# Fitting a minibinder to a bacterial acetyltransferase

Let's begin with a tryptophan. It sits on a loop of our target, a bacterial GNAT family N-acetyltransferase, and offers a broad, flat ring for a binder to lean on. The site also takes in a helix bearing phenylalanines and strands carrying both kinds of charge.

Here is the target: MSTEIERRAITDDDLPFLSRLYASTREEELAPLPWSDEQKRVFLEQQFNAQHVFYQQQFPDAVFDVLLVGGEPAGRLYLVRWTREIRIVDIALLPEFRGRGLGGGLLEGILDEGRREGKKVSIHVERNNPAMHLYRRLGFVDVEDKGVYLLMEWQPEA

And here is our starting minibinder, 66 residues in three helices: GYREARERLAEAIRRIQEHVRKSKGSAADKAKFRELLADYQKHLVEVWEYALFGSPEEFERERLGL

Computed backbone of the complex, before any changes:
């Protein structure tokens, strides 16, 4: 298995892609609502715009990357590196790139960095996110229940 | 606090759902929909602030390495 993921910094030209990626993570949540396709699209577009502004404002030191597979935009990976901690601000792949081991490989690379730097790695995960199983398998543990989100952390070996 | 922010978010989505149920697609209905979305967005940001940062004091200590 040798599929390589490339990373590059986001630019404003990526916003349509990032909006579509965001929508892909929320579509099932909205599917049962008796809303028109246009209402769902406007809702998700506005939520993406709000999240984008929020991330830019709250994580000024983060690295915001588009993930590329075979030159194709496939996802995003947003990391902030603090003195003792690497925070995964956001990680997502388009549906067609899920279930191929790519997410696990990305996470393993981040954990390797944590190990080399002596830093813990953390992420806020929505409670019903199916990726929870992957995080636990990689050694993340539950640290704090914040209701909608669960704070999970991975520690390098002492 | 955070519990109240979650409650306000839940109420904002309920108002959107009620509006959609009543909506006839007029220009006024579309304008109201956008207004309700802006309100939902405000409360969503509040939830993110509480959920993703935890204690403001703790966040500043981690950022500064203290």
């Amino acid at each position: 298995m040798s599929t390589e993921i490339e990373r590059r910094a986001i630019t404003d030209d990526d916003l349509p892609f990032l909006s579509r990626l965001y929508a892909s993570t929320r579509e099932e949540e909205l599917a049962p609502l008796p809303w028109s396709d246009e209402q769902k699209r406007v809702f998700l577009e506005q939520q993406f715009n709000a999240q984008h502004v929020f991330y830019q404002q709250q994580f000024p030191d983060a690295v915001f990357d588009v993930l590329l597979v075979g030159g194709e935009p496939a996802g995003r990976l947003y990391l902030v590196r603090w003195t003792r901690e690497i925070r995964i601000v956001d990680i997502a792949l388009l549906p067609e790139f899920r279930g191929r081991g790519l997410g696990g490989g990305l996470l393993e690379g981040i954990l390797d960095e944590g190990r080399r730097e002596g830093k813990k790695v953390s992420i806020h995960v929505e409670r019903n996110n199916p990726a929870m199983h992957l995080y636990r398998r990689l050694g993340f543990v539950d640290v704090e229940d914040k209701g909608v989100y669960l704070l999970m952390e991975w520690q390098p070996e002492a | 606090g955070y519990r109240e922010a979650r409650e306000r978010l839940a109420e904002a989505i309920r108002r959107i759902q009620e509006h959609v149920r009543k909506s006839k697609g007029s220009a006024a209905d579309k304008a109201k929909f956008r207004e309700l979305l802006a309100d939902y967005q405000k409360h969503l940001v509040e939830v993110w602030e509480y959920a993703l940062f935890g204690s403001p004091e703790e966040f500043e200590r981690e950022r500064l390495g203290l």

Every structure and outcome you will meet is computed, and none has been checked at the bench. Each trial makes a mutation in the best design so far, which we'll call the incumbent.

## Trial 1: E49Y

Binder E49, on helix 2, just grazes target F54. With tyrosine there, the design comes out behind in the prediction. It has no reliable pose, so we cannot read a cause from contacts.

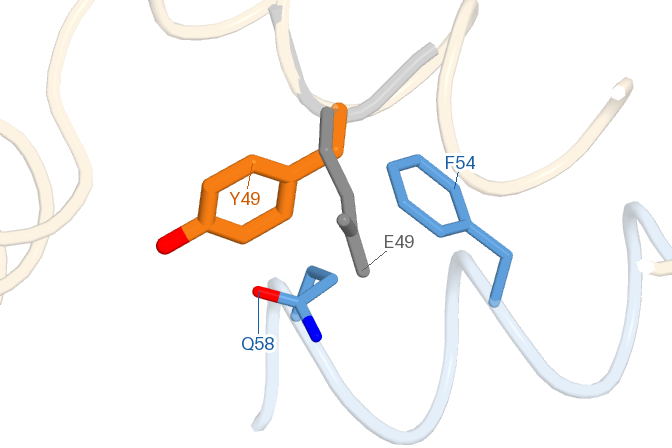
E49Y near target F54 and Q58, with the old side chain gray, the new one orange and target residues blue. In every panel, a dashed line is a polar contact in that particular model; the description keeps to bonds found in a majority of the models.

## Trial 2: R34L

On the same helix, binder R34 brushes target V42 and Q46. Make it leucine, and the modelled interaction gets weaker. The variant's placement is uncertain, and such faint original contacts hardly explain the loss.

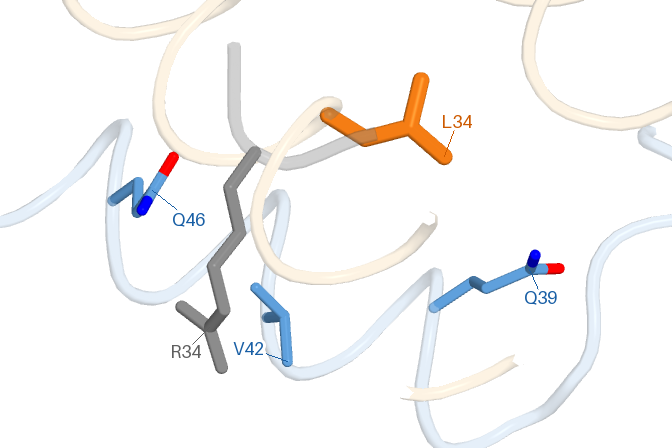
R34L laid onto the earlier design's pose, beside target Q39, V42 and Q46.

## Trial 3: F33V

Next, valine replaces binder F33, a helix 2 ring resting against target Q39 and V42. This variant is predicted to bind more weakly. No dependable pose emerges, but valine may be too short here, and it is generally less comfortable in helices.

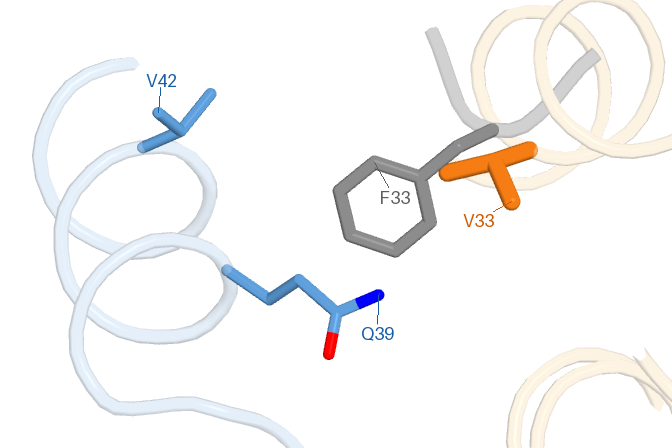
F33V with target Q39 and V42.

## Trial 4: L52Q

Further along helix 2, binder L52 lies against target F54, H124 and Y149. Glutamine in its place weakens the modelled interaction. We have no trustworthy pose, though a polar amide plausibly suits those rings less well than a hydrocarbon does.

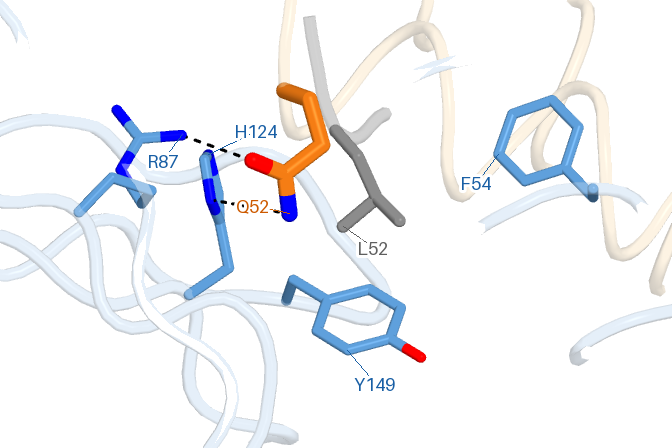
L52Q among target F54, R87, H124 and Y149.

## Trial 5: Q41R

What about arginine for binder Q41, where helix 2 meets target A50? The prediction puts it behind. Its geometry is unresolved, so a poor fit for the longer, charged side chain is only a guess.

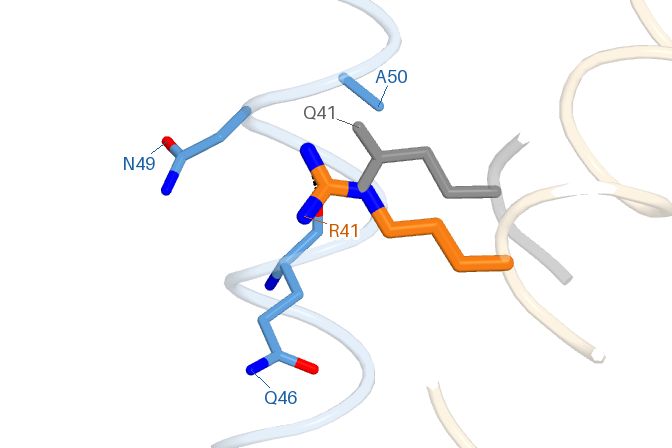
Q41R beside target Q46, N49 and A50.

## Trial 6: G65Q

Binder G65, in the terminal loop, makes glancing contact with target T83 and R84. Given glutamine there, the design is predicted to bind more weakly. It cannot be placed with confidence; perhaps the loop benefits from glycine's flexibility. Our incumbent is still the starting design.

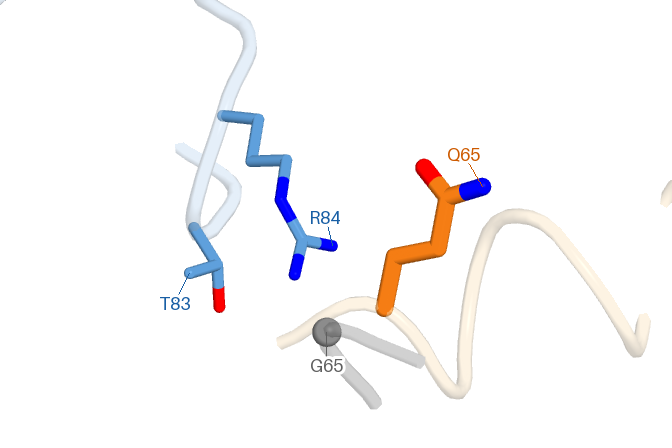
G65Q laid onto the earlier design's pose, near target T83 and R84.

## Trial 7: I13F

Over on helix 1, phenylalanine replaces binder I13, which touches target F43 and that loop tryptophan, W35. The modelled interaction gets much stronger. F13 keeps the same partners, so the likely gain is in fit: a broad ring may fill the space beside these aromatics better than isoleucine. We carry I13F forward.

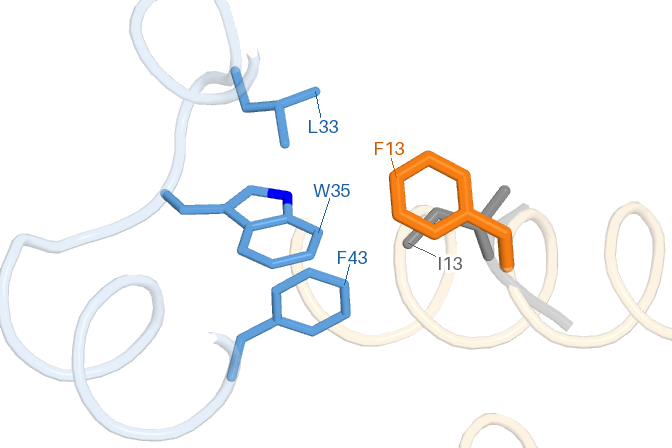
I13F with target L33, W35 and F43.

## Trial 8: L52I

In this incumbent, binder L52 contacts target H124 and Y149 and has a backbone hydrogen bond to target R87. Switching to isoleucine leaves the prediction about level. I52 touches target F54, F59 and H124, apparently trading one workable arrangement for another. Leucine stays.

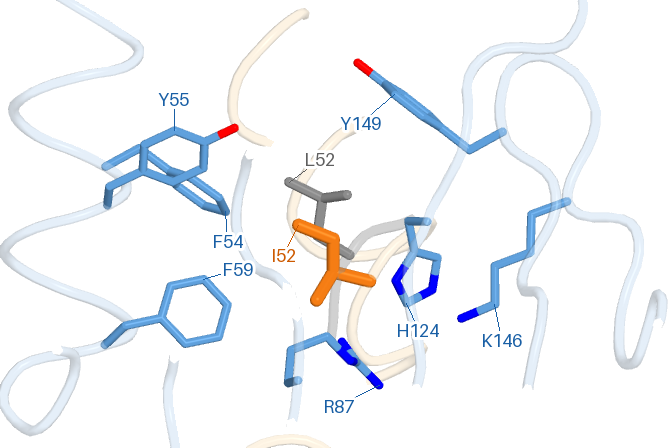
L52I among target residues including F54, F59, R87, H124 and Y149.

## Trial 9: F33H

Return to binder F33, still against target Q39 and V42, and try histidine. It comes out far behind in the prediction, without a reliable pose. Taken with valine, this suggests that the position needs both size and hydrophobicity, which a smaller, polar ring cannot supply. We keep F33.

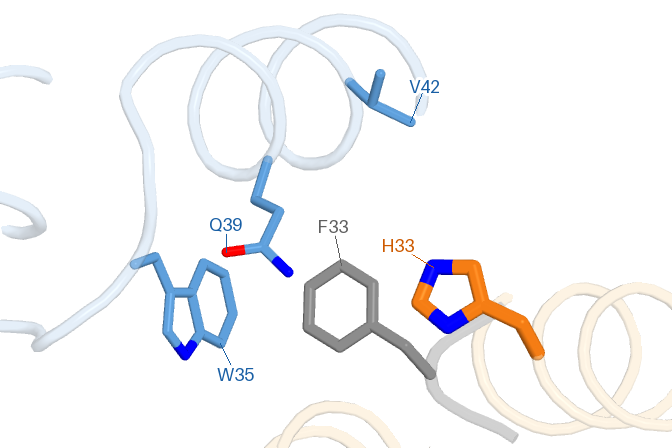
F33H near target W35, Q39 and V42.

## Trial 10: E62R

Binder E62, on helix 3, has no persistent target contact in the incumbent. Reverse its charge with arginine, and the design is predicted to bind more tightly.

R62 lies against target W82 and forms salt bridges with target E85 and E153. The target's positive R87 and K120 are also close, but the attraction and packing presumably outweigh that repulsion. The incumbent becomes I13F+E62R.

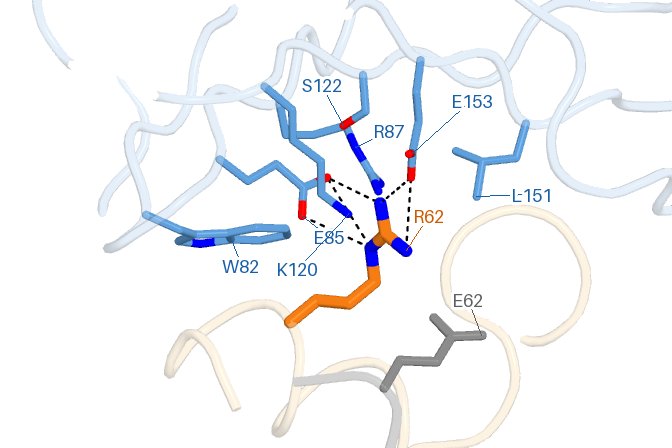
E62R, with the old binder laid onto the new pose, among target residues including W82, E85, R87, K120 and E153.

## Trial 11: Y2F

Binder Y2, on helix 1, rests on target K146 and hydrogen bonds to its backbone. Phenylalanine removes the hydroxyl, and predicted binding hardly moves. That bond disappears, as do binder W48's hydrogen bond and packing with target Y149. The ring still meets K146, which may be what matters here. Y2 remains.

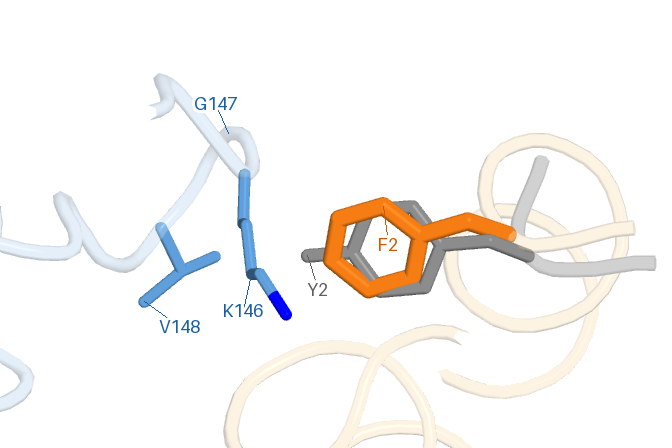
Y2F beside target K146, G147 and V148.

## Trial 12: L52I

We try isoleucine at binder position 52 again, now with R62 present and the leucine touching target F54 and H124. The result is roughly a tie in the prediction. I52 retains both partners and adds target F59, so a further contact need not bring a benefit. The incumbent stands.

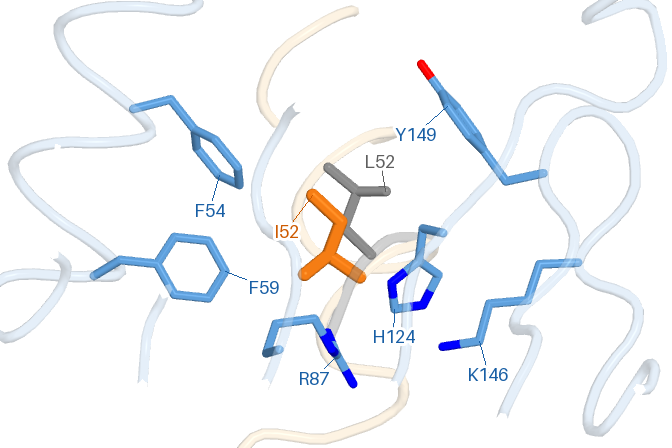
L52I with target F54, F59, R87, H124, K146 and Y149.

## Trial 13: F59W

The binder has its own F59, on helix 3, which sits against the target's F59 and W82. Enlarge it to tryptophan, and the modelled interaction is essentially unchanged. So are the partners, suggesting that phenylalanine already covers the useful surface. We keep it.

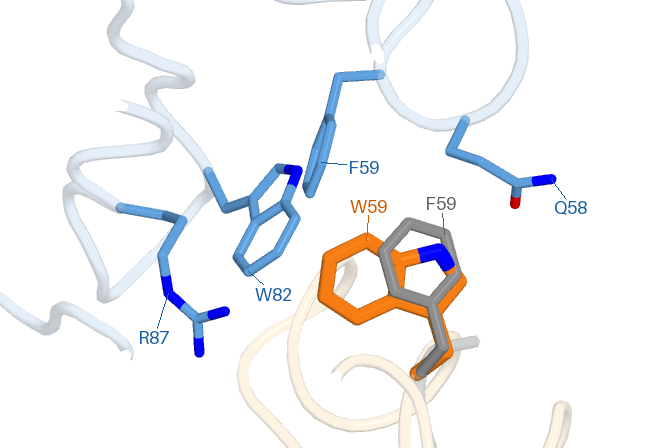
Binder F59W near target Q58, F59, W82 and R87.

## Trial 14: F53L

Binder F53, on helix 2, nestles against target F54, Q58 and F59. Leucine in that spot comes out ahead in the prediction. It touches the same residues, so the contacts alone don't tell us why; perhaps a smaller side chain settles among them more easily. The incumbent is now I13F+F53L+E62R.

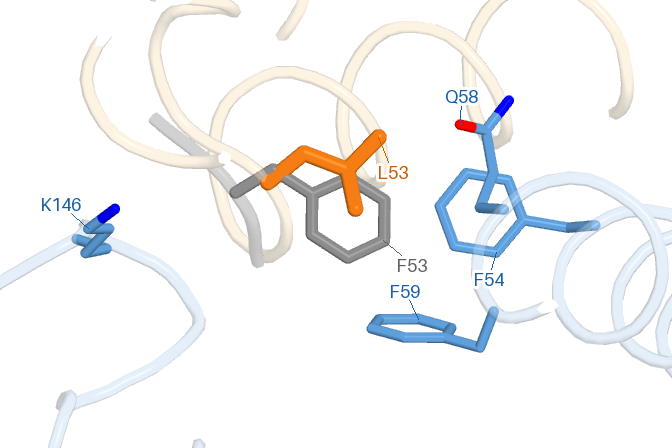
F53L with target F54, Q58, F59 and K146.

## Trial 15: L37K

Now put lysine at binder L37, where helix 2 presses on target V42, F43 and Q46. The modelled interaction gets weaker. K37 keeps F43 and Q46 but loses V42. Elsewhere, binder V20 leaves target Q39 and binder F33 leaves target V42, while binder Q17 picks up target L33. A charge on this largely nonpolar patch may unsettle the neighboring packing. L37 stays.

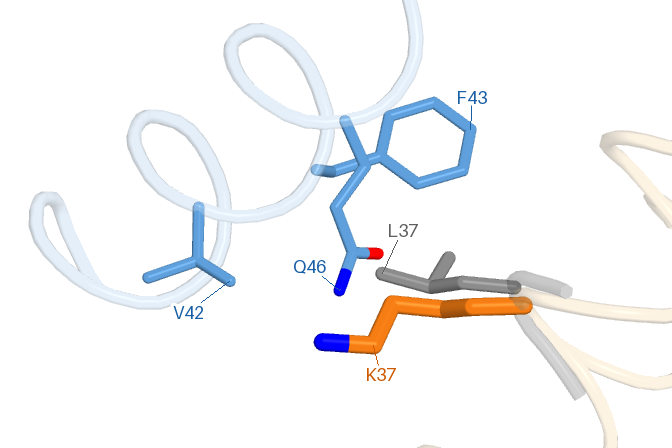
L37K against target V42, F43 and Q46.

## Trial 16: W48T

Binder W48, on helix 2, spans target A50, Q51, F54 and Y149, with a hydrogen bond to Y149. With threonine instead, the design is predicted to bind far more weakly. T48 reaches only F54. Binder E49 and L52 gain contact with that same ring, and binder L44 loses target Q47. The small side chain probably leaves bare much of what the indole covers, and W48 is retained.

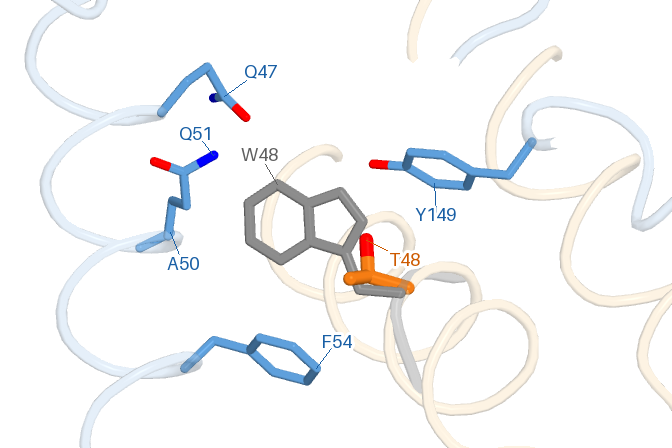
W48T among target Q47, A50, Q51, F54 and Y149.

## Trial 17: L37V

Back at binder L37, with its target partners V42, F43 and Q46, we try valine. The prediction is about even, so leucine remains. V37 holds F43 and Q46, binder I16 gains target F43, and binder E58 no longer sits near the like-charged target E144. Notice that valine loses V42 just as lysine does, which points toward charge or length as lysine's problem.

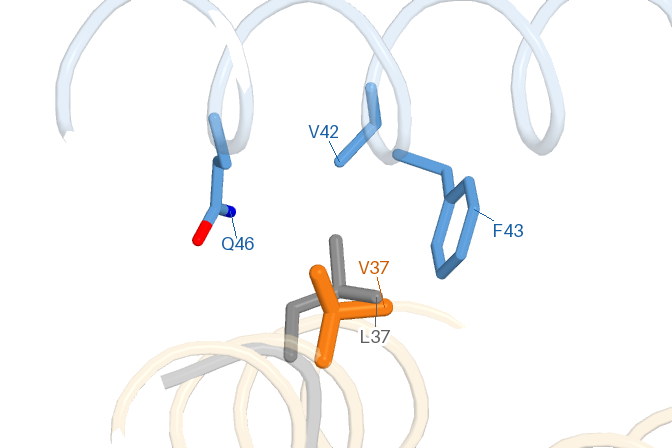
L37V against target V42, F43 and Q46.

## The final design: I13F+F53L+E62R

The best design in this series is: GYREARERLAEAFRRIQEHVRKSKGSAADKAKFRELLADYQKHLVEVWEYALLGSPEEFERRRLGL

It comes out far ahead of the start in the prediction, with a confidently modelled interface.

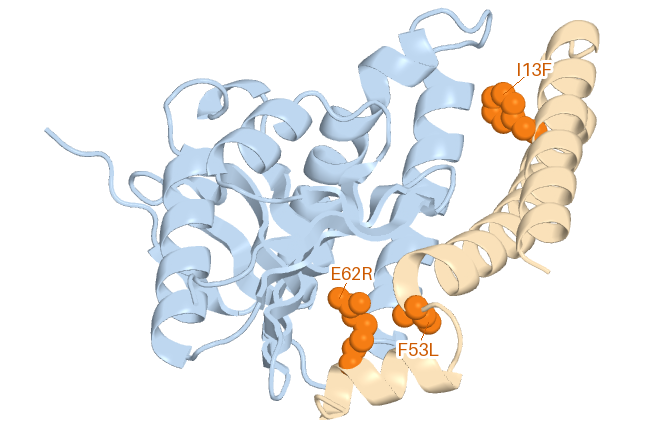
The final complex, with the target pale blue, the binder pale orange and the I13F+F53L+E62R side chains as orange spheres.

So what does this target want from a binder? Around target W35, V42 and F43, the predictions favor hydrophobic side chains: phenylalanine at binder positions 13 and 33, and leucine or valine at 37. Around target F54 and Y149, they favor tryptophan at binder position 48, leucine or isoleucine at 52, and leucine over phenylalanine at 53. By target W82, they favor arginine at binder position 62, within reach of target E85 and E153. Either of the rings tried serves at binder positions 2 and 59.

The predictions argue most strongly against threonine at binder position 48 and histidine at 33. They also disfavor valine at 33, lysine at 37 and glutamine at 52, along with E49Y, R34L, Q41R and G65Q, whose costs the contacts leave unexplained.